Antibody Fv design against Shewanella glutaredoxin

The target is a glutaredoxin from Shewanella, a member of a family of small thiol redox proteins.

Target sequence: MTRVEIYGRPGCAYCSMVRRLFDSKQVAYRYYDVYAEPNRMQELRCRTKARNFPQVFIDEISMGGLEEILTLNKQQRLPI

Starting Fv: VH: EVKLEESGGGLVQPGGSMKLSCAASGFIFENLDVDWVRQSPEKGLEWVAEILNKAQNYATNYAESVKGRFTISRDDSRSVVYLQMNNLKPEDTGIYYCTGQKLRYWGQGTTLTVSS VL: DIVLTQSPASLAVSLGQRATISCRASESVYERGSNFLNWFQQKAGQPPKFLIYAASTLLSGVPARFSGSGSGTDFSLIIHPVEEDDTAVYFCQQSLKDPTTFGGGTKLEIK

Predicted complex (target, then binder):
């Protein structure tokens, strides 16, 4: 079962766009609001050096943020 | 399955040069940050250098002990990271590991021996 | 640089018993609700394997008999029950301040 994790923040339009993409593909994901759960922010810092939102992981592999996800999707390279 | 595979190690005299390669597969390489970590009996595990992914403008950083002597680089079209090592010293001797995604994934290592 | 001191340097533990490995940091590795202290396992002839991040969170696929505890400067890796496959050197690593640094290692043997 493919595991998708999305780290996001309040007021993040890009985070919403990534969620809609996975919803449109009927792919389940876990969404973490790093402001609502401050330990998720520090967890993210343990997983990536990136500081922008969103940040997406699929089966523990960093996929990057919105631009990277959209590029991978256009190239049919998302591993879902 | 993800994989990192180092190559290019060997025996070199002090003051010499060596270039290590790290081939990556199974990753989305253009989004992968890579670190080199080395291991020796005397100093244990020691972080050496990093190169960030495209979204971070391929930023690089080096351990103080190697600054000015080592250069990390990458070729995303070939999914390879390189470590150019110049003016090598005996204390650079060790097993060099290519690692990815904040040390989550490790290659098998390649051995560098700097000795007269 | 943050220095990590592990103890003991080696230990031998009977099959099925508890192994406890300590890591002490020269400065706190705690920031805003998380401890930036990780644990690795290295078997002979192999690279290190990432086990635990944030002091106590196991990576996927790591057996539940591994656990981590501690905060600030004092941390422990606990293996219970110890199995034959656990023969290895264990390292702590801090990822709060650059450069990331490692402990000197603790060798675990099953007697």
């Amino acid at each position: 079962m493919t595991r998708v994790e999305i780290y996001g923040r309040p007021g993040c339009a890009y985070c919403s766009m990534v969620r809609r993409l996975f919803d449109s593909k009927q792919v389940a994901y876990r969404y973490y609001d790093v402001y609502a759960e401050p330990n998720r922010m520090q967890e993210l810092r343990c997983r990536t050096k990136a500081r922008n939102f969103p940040q997406v992981f699929i089966d523990e592999i960093s996929m990057g943020g919105l631009e990277e996800i959209l590029t991978l999707n256009k190239q049919q390279r998302l591993p879902i | 399955e993800v994989k990192l595979e180092e190559s290019g190690g060997g025996l070199v005299q002090p003051g010499g040069s060596m270039k290590l390669s790290c081939a990556a597969s199974g990753f989305i390489f253009e989004n992968l940050d890579v670190d080199w970590v080395r291991q020796s009996p005397e100093k244990g595990l020691e972080w050496v250098a990093e190169i960030l992914n495209k979204a971070q403008n391929y930023a690089t950083n080096y351990a103080e002990s190697v600054k000015g002597r080592f250069t990390i680089s990458r070729d995303d079209s070939r999914s390879v990271v390189y470590l150019q090592m110049n003016n090598l010293k005996p204390e650079d001797t060790g097993i060099y590991y290519c690692t990815g995604q904040k040390l989550r994934y490790w290659g098998q290592g390649t051995t560098l021996t700097v000795s007269s | 640089d943050i220095v990590l001191t592990q103890s003991p340097a080696s230990l031998a533990v009977s099959l099925g018993q508890r192994a406890t490995i300590s890591c002490r940091a020269s400065e706190s590795v705690y920031e805003r609700g998380s401890n930036f202290l990780n644990w690795f396992q290295q078997k002979a002839g192999q690279p290190p394997k990432f086990l635990i991040y944030a002091a106590s969170t196991l990576l996927s696929g790591v057996p539940a008999r591994f656990s981590g505890s501690g905060s600030g400067t004092d941390f422990s890796l606990i293996i219970h029950p110890v199995e034959e496959d656990d023969t290895a050197v264990y390292f702590c690593q801090q990822s709060l301040k650059d450069p990331t640094t490692f402990g000197g290692g603790t060798k675990l043997e099953i007697k």

The site takes in a helix bearing Gln42, Arg45 and Cys46, the loop after it with Lys49, a strand with Ile61, Ser62 and Met63, and a further helix with Glu68 and Leu72. Binder residues carry H: (heavy chain) or L: (light chain), and target residues have no prefix. Numbering is sequential along each chain and follows no antibody scheme. All structures and outcomes here are computed predictions, unverified by experiment.

Step 1. There is reason to expect that L:Leu59→Ala makes binding much weaker than in the starting design. This CDR-L2 leucine has no lasting contact with the target, yet the alanine variant cannot be placed with confidence. The contacts do not explain the result, though the leucine may support the Fv's own structure. The change is dropped.

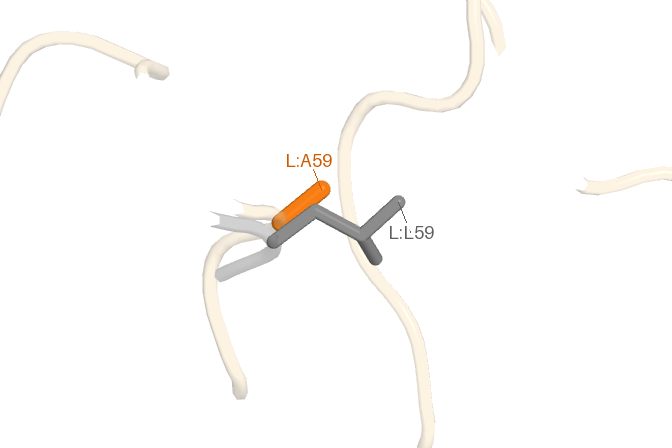
L:Leu59→Ala overlaid on the earlier pose, with the old side chain gray, the new one orange, and no target residue (blue in these close-ups) near enough to draw. Each close-up shows one of several predicted models, with close polar atoms joined by dashes; the text goes by what most predictions agree on, which may be fewer bonds.

Step 2. On the matter of H:Gln56→Met, predicted binding suffers. The glutamine, in CDR-H2, only grazes Ala50 and Asn52, and with methionine the binding arrangement becomes uncertain. A polar amide may suit this edge of the interface better than a hydrophobic chain, but such faint contacts are thin evidence. Glutamine stays.

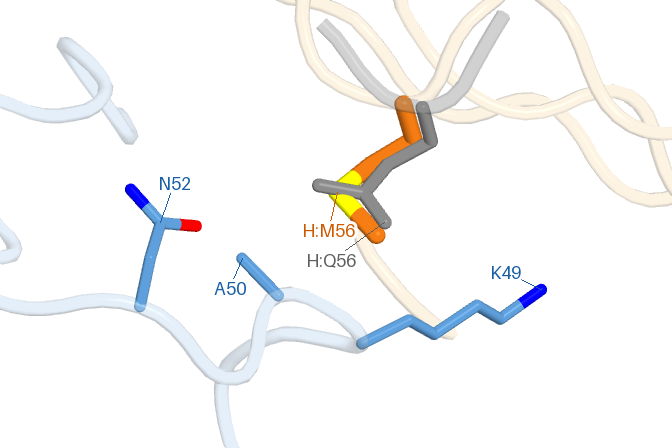
H:Gln56→Met overlaid on the earlier pose, near Lys49, Ala50 and Asn52.

Step 3. When it comes to L:Glu31→Tyr, modelled binding gets much worse. The CDR-L1 glutamate forms a salt bridge with Arg45, while the tyrosine variant has no reliable placement. Trading a complementary charge for a bulky neutral ring is a plausible cause, and the change is set aside.

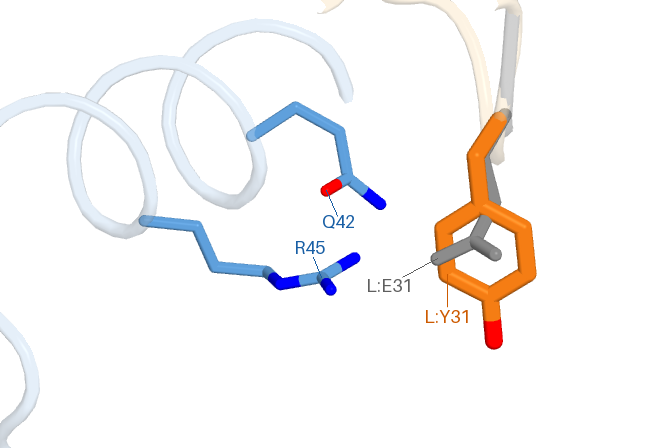
L:Glu31→Tyr overlaid on the earlier pose, beside Gln42 and Arg45.

Step 4. After L:Ser34→Arg, the binder is predicted to hold the target far more loosely than the best design so far, still the starting one. The small CDR-L1 serine rests against Gln42. With arginine, the complex is no longer modelled with confidence. The long, positive side chain probably crowds a helix that already carries Arg45, so serine is retained.

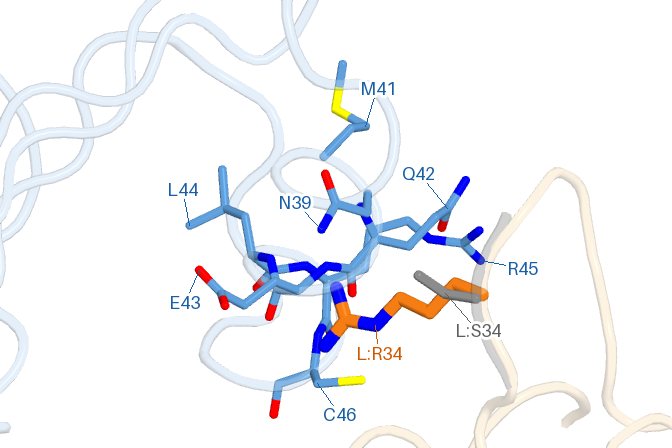
L:Ser34→Arg overlaid on the earlier pose, with target residues including Asn39, Gln42, Glu43 and Arg45.

Step 5. H:Lys102→Tyr is expected to make binding neither stronger nor weaker. The CDR-H3 lysine donates a hydrogen bond to the Arg45 backbone and lies along Cys46, Arg47, Thr48 and Lys49. Tyrosine gives up that bond and keeps contact with Arg45, Cys46 and Lys49. Shedding a positive charge beside this basic stretch may offset the lost contacts. The change is not carried forward.

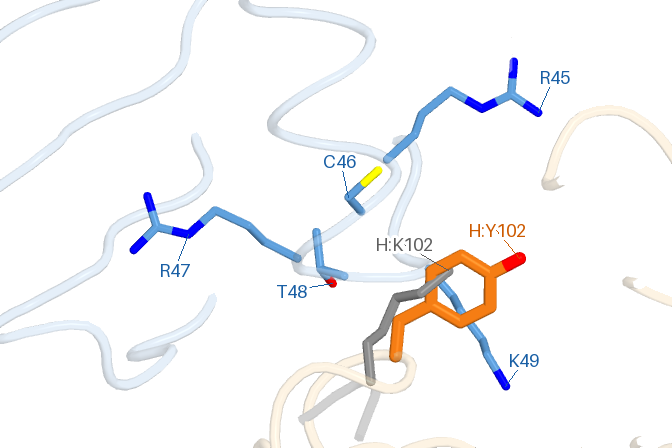
H:Lys102→Tyr against the target stretch from Arg45 to Lys49.

Step 6. With H:Gln56→Pro, computed binding suffers badly. The light touch on Ala50 and Asn52 gives way to a complex with no dependable geometry. Proline restricts the backbone and removes its amide hydrogen, so it may distort CDR-H2. Like methionine, it also lacks glutamine's polar tip. Glutamine again stays.

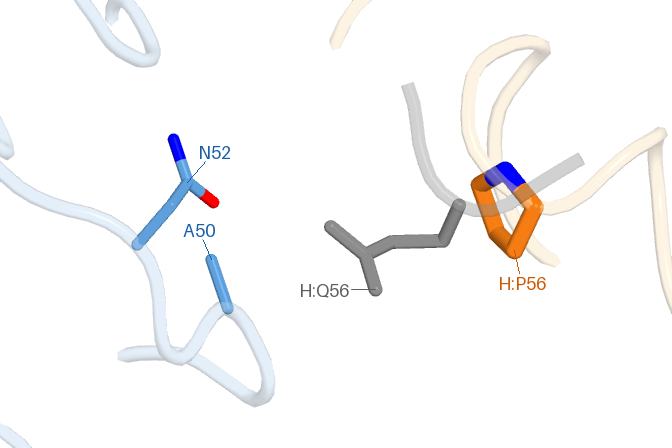
H:Gln56→Pro near Ala50 and Asn52.

Step 7. As for H:Asn53→Tyr, predicted binding gets much better. The CDR-H2 asparagine makes no persistent contact, whereas tyrosine reaches Glu68 and lies against it. The longer, flat side chain seems to bridge a gap, turning an idle position into part of the interface. This variant becomes the best design so far.

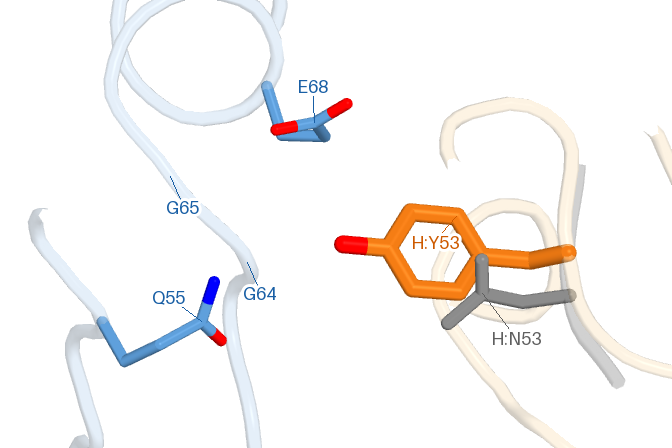
H:Asn53→Tyr with Gln55, Gly64, Gly65 and Glu68.

Step 8. After H:Lys102→Ala, the binder is expected to grip more tightly than the best design so far. Lysine's hydrogen bond to the Arg45 backbone goes, and alanine sits against Cys46 and Thr48. Elsewhere, H:Asp33 gains a hydrogen bond to the Lys49 backbone and L:Phe50 meets Cys46, although H:Arg104 comes close to the like-charged Arg47. The salt bridge from L:Glu31 to Arg45 is lost, as are the contacts of H:Tyr105 with Ile61 and L:Phe36 with Cys46. Tyrosine also removed the charge here without a gain, so small size probably matters, letting the surfaces settle together. The change is kept.

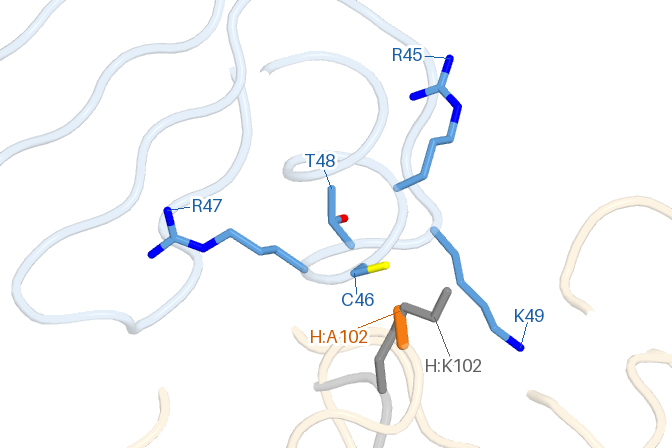
H:Lys102→Ala beside Arg45, Cys46, Arg47, Thr48 and Lys49.

Step 9. There is reason to expect that L:Phe36→Tyr leaves binding strength about the same. The CDR-L1 phenylalanine touches Gln42 and Arg45, and tyrosine keeps only Gln42. New hydrogen bonds join L:Ser34 to Asn39 and L:Asn38 to Gln42, but the exchange appears to even out. Phenylalanine remains.

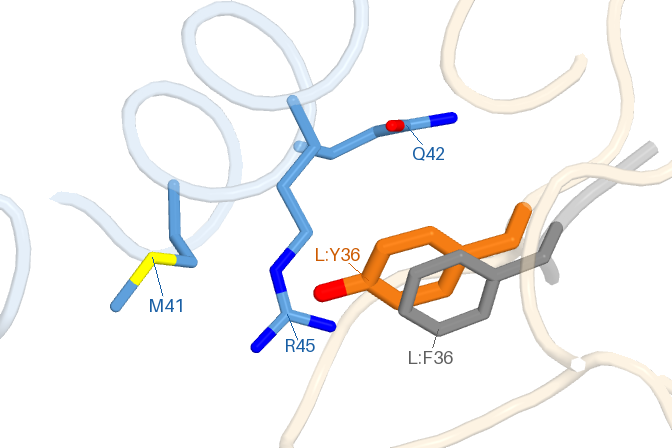
L:Phe36→Tyr near Met41, Gln42 and Arg45.

Step 10. On the matter of H:Asn31→Ala, modelled binding improves. The CDR-H1 asparagine hydrogen-bonds to the Met63 backbone and touches Met63 and Glu68. Alanine stays against Met63 and uses its own backbone to bond with Ser62. H:Tyr53 also gains a hydrogen bond to Gln55, while L:Tyr53 loses touch with Gln42. A shorter side chain may let the loop approach the target strand more closely. This is now the best design so far.

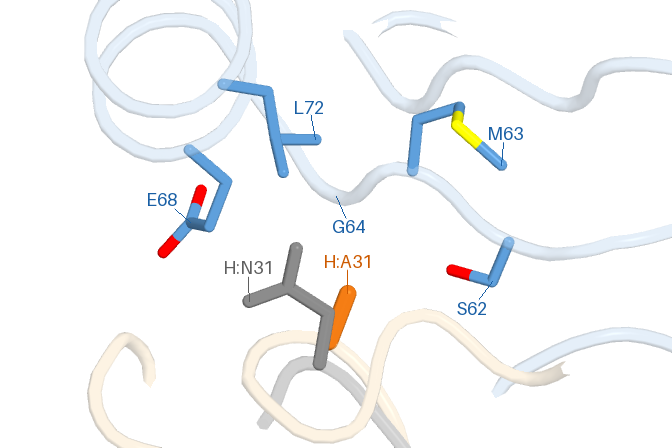
H:Asn31→Ala with Ser62, Met63, Gly64, Glu68 and Leu72.

Step 11. When it comes to H:Asp33→Trp, predicted binding gets far worse. The CDR-H1 aspartate hydrogen-bonds to Thr48 and the Lys49 backbone, and lies against Lys49. Tryptophan covers Arg47, Thr48 and Lys49 but makes neither bond, and H:Tyr53 loses Ala50, Gln55 and Glu68. The L:Glu31 salt bridge and the L:Phe36 contact with Cys46 return without making up the difference. The large ring likely shifts the binder away from a snug polar fit. Aspartate is retained.

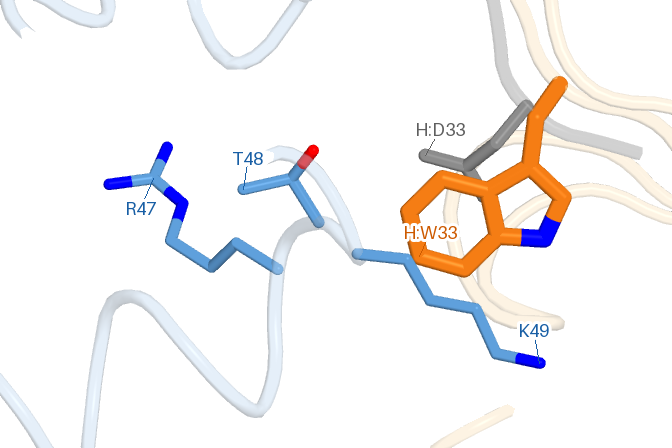
H:Asp33→Trp against Arg47, Thr48 and Lys49.

Step 12. After L:Phe36→Ser, the computed hold is about as tight as that of the best design so far. The ring's contacts with Gln42 and Arg45 are replaced by a serine hydrogen bond to Gln42, while the backbone of L:Asn35 loses its bond to that residue. Together with step 9, this suggests that the position does not need an aromatic ring. The change is not adopted.

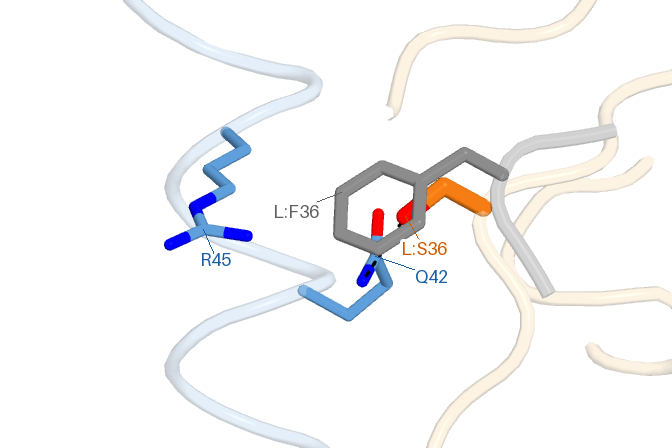
L:Phe36→Ser beside Gln42 and Arg45.

Step 13. H:Gln101→Glu is expected to make binding much weaker. The CDR-H3 glutamine hydrogen-bonds to the backbones of Glu60 and Ser62, and rests on Ile61 and Ser62. Glutamate keeps only the Ser62 interactions, and H:Ala102 loses Cys46. The side chains are nearly the same shape, so chemistry is the likely cause: an amide can donate a hydrogen bond to a backbone carbonyl, whereas a carboxylate cannot, and it brings negative charge near Glu60. The change is dropped.

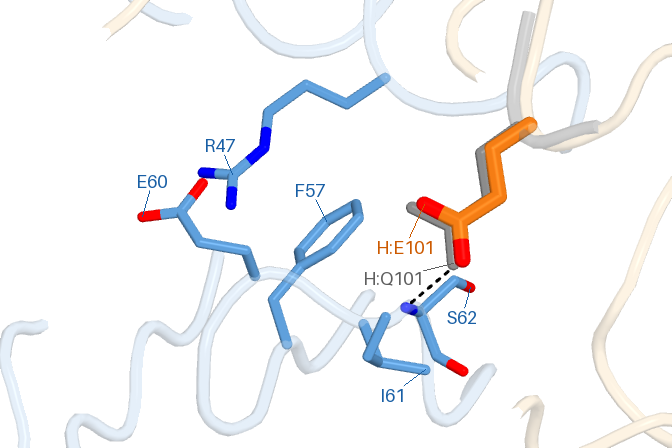
H:Gln101→Glu with Arg47, Phe57, Glu60, Ile61 and Ser62.

Step 14. With L:Asn35→Ile, predicted binding is essentially unaffected. Both residues hydrogen-bond to Gln42 through their backbone, which probably explains why this CDR-L1 position accepts such a different side chain. The neighbouring L:Phe36 loses contact with Gln42 at no evident cost. Asparagine stays.

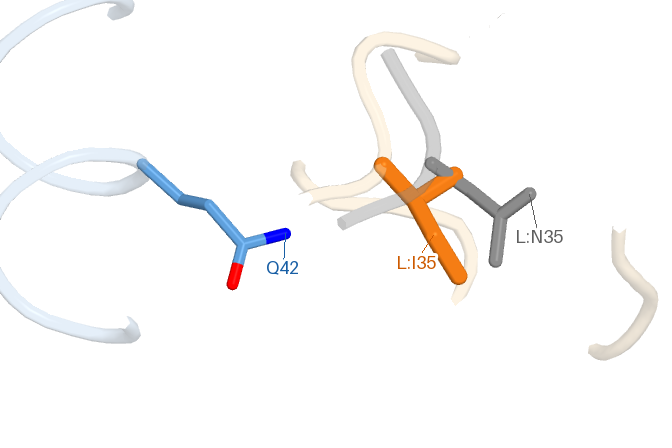
L:Asn35→Ile next to Gln42.

Step 15. As for H:Tyr53→Trp, modelled binding gets worse. Tyrosine lies against Ala50 and Glu68 and hydrogen-bonds to Gln55. Tryptophan keeps Ala50 and bonds to Glu68 instead of Gln55. Meanwhile H:Asp33 loses its bond to Thr48, and H:Ala102 its contact with Arg47. Where asparagine seemed too short, the double ring may be too large, disturbing nearby contacts. Tyrosine is retained.

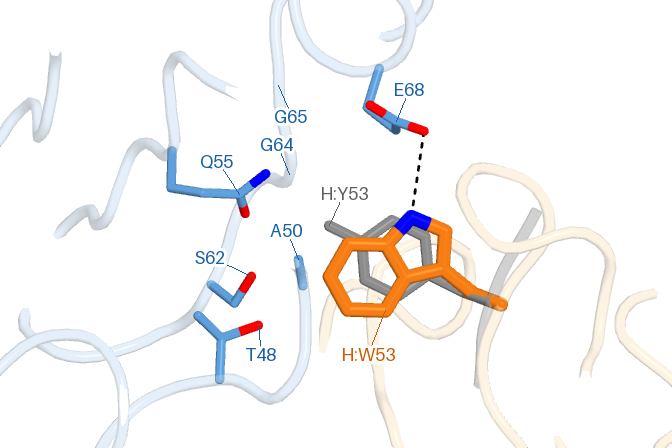
H:Tyr53→Trp among target residues including Thr48, Ala50, Gln55 and Glu68.

Step 16. After H:Leu52→Asp, the binder is predicted to hold on about as tightly as the best design so far. The CDR-H2 leucine lies against Lys49, but aspartate only brushes it and forms no salt bridge. H:Tyr53 also loses Ala50 and its bond to Gln55, so those contacts may be dispensable. With H:Asp35 and H:Glu50 already paired to Lys49, another acid may have little to add. The change is not kept.

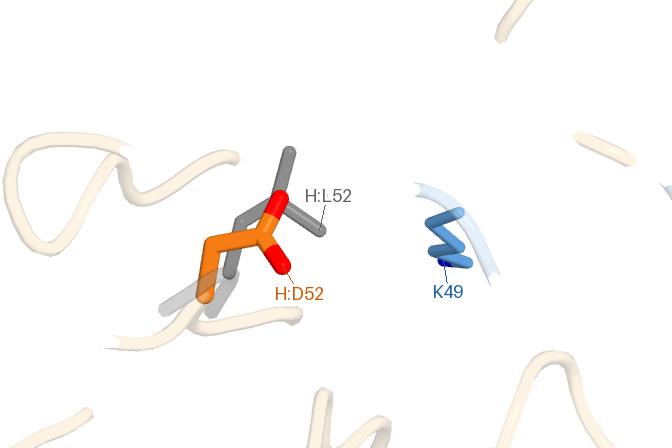
H:Leu52→Asp beside Lys49.

The best design overall is the one from step 10, carrying H:Asn31→Ala/H:Asn53→Tyr/H:Lys102→Ala with the light chain unchanged. Its interface is modelled with confidence, and it is predicted to bind far better than the starting Fv.

Final Fv: VH: EVKLEESGGGLVQPGGSMKLSCAASGFIFEALDVDWVRQSPEKGLEWVAEILYKAQNYATNYAESVKGRFTISRDDSRSVVYLQMNNLKPEDTGIYYCTGQALRYWGQGTTLTVSS VL: DIVLTQSPASLAVSLGQRATISCRASESVYERGSNFLNWFQQKAGQPPKFLIYAASTLLSGVPARFSGSGSGTDFSLIIHPVEEDDTAVYFCQQSLKDPTTFGGGTKLEIK

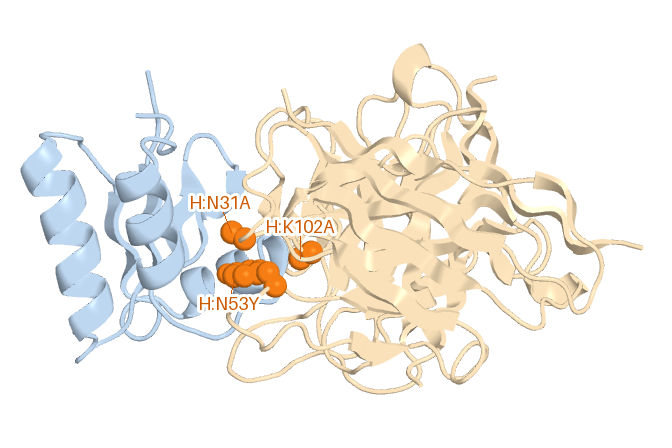
The whole final complex, with the target pale blue, the binder pale orange and the side chains that differ from the start as orange spheres.

The predictions favor a binder that meets Lys49 with acids and the neighbouring strand with neutral hydrogen-bonding groups. H:Asp35 and H:Glu50 form salt bridges with Lys49, though neither was varied, and H:Asp33 bonds to Thr48 and the Lys49 backbone. H:Gln101 supplies an amide to the backbones of Glu60 and Ser62. Hydrophobic contact comes from H:Val2 and H:Tyr105 on Ile61, and from H:Ile28 on Met63 and Leu72, while H:Glu30 pairs with Arg77.

Size appears to matter as much as charge. The predictions favor alanine at H:31 and H:102, close to the target strand and helix, and tyrosine at H:53, long enough to reach Glu68 without tryptophan's bulk. On the light chain, L:Phe50 and L:Tyr53 cover Cys46, while L:35 and L:36 tolerate varied side chains near Gln42 without a gain.

The changes to avoid are a large ring at H:33, an acid at H:101, arginine at L:34, and methionine or proline at H:56. The predictions also favor keeping L:Glu31 and L:Leu59: replacing either was costly in the starting design, even though neither makes a steady target contact in the final one.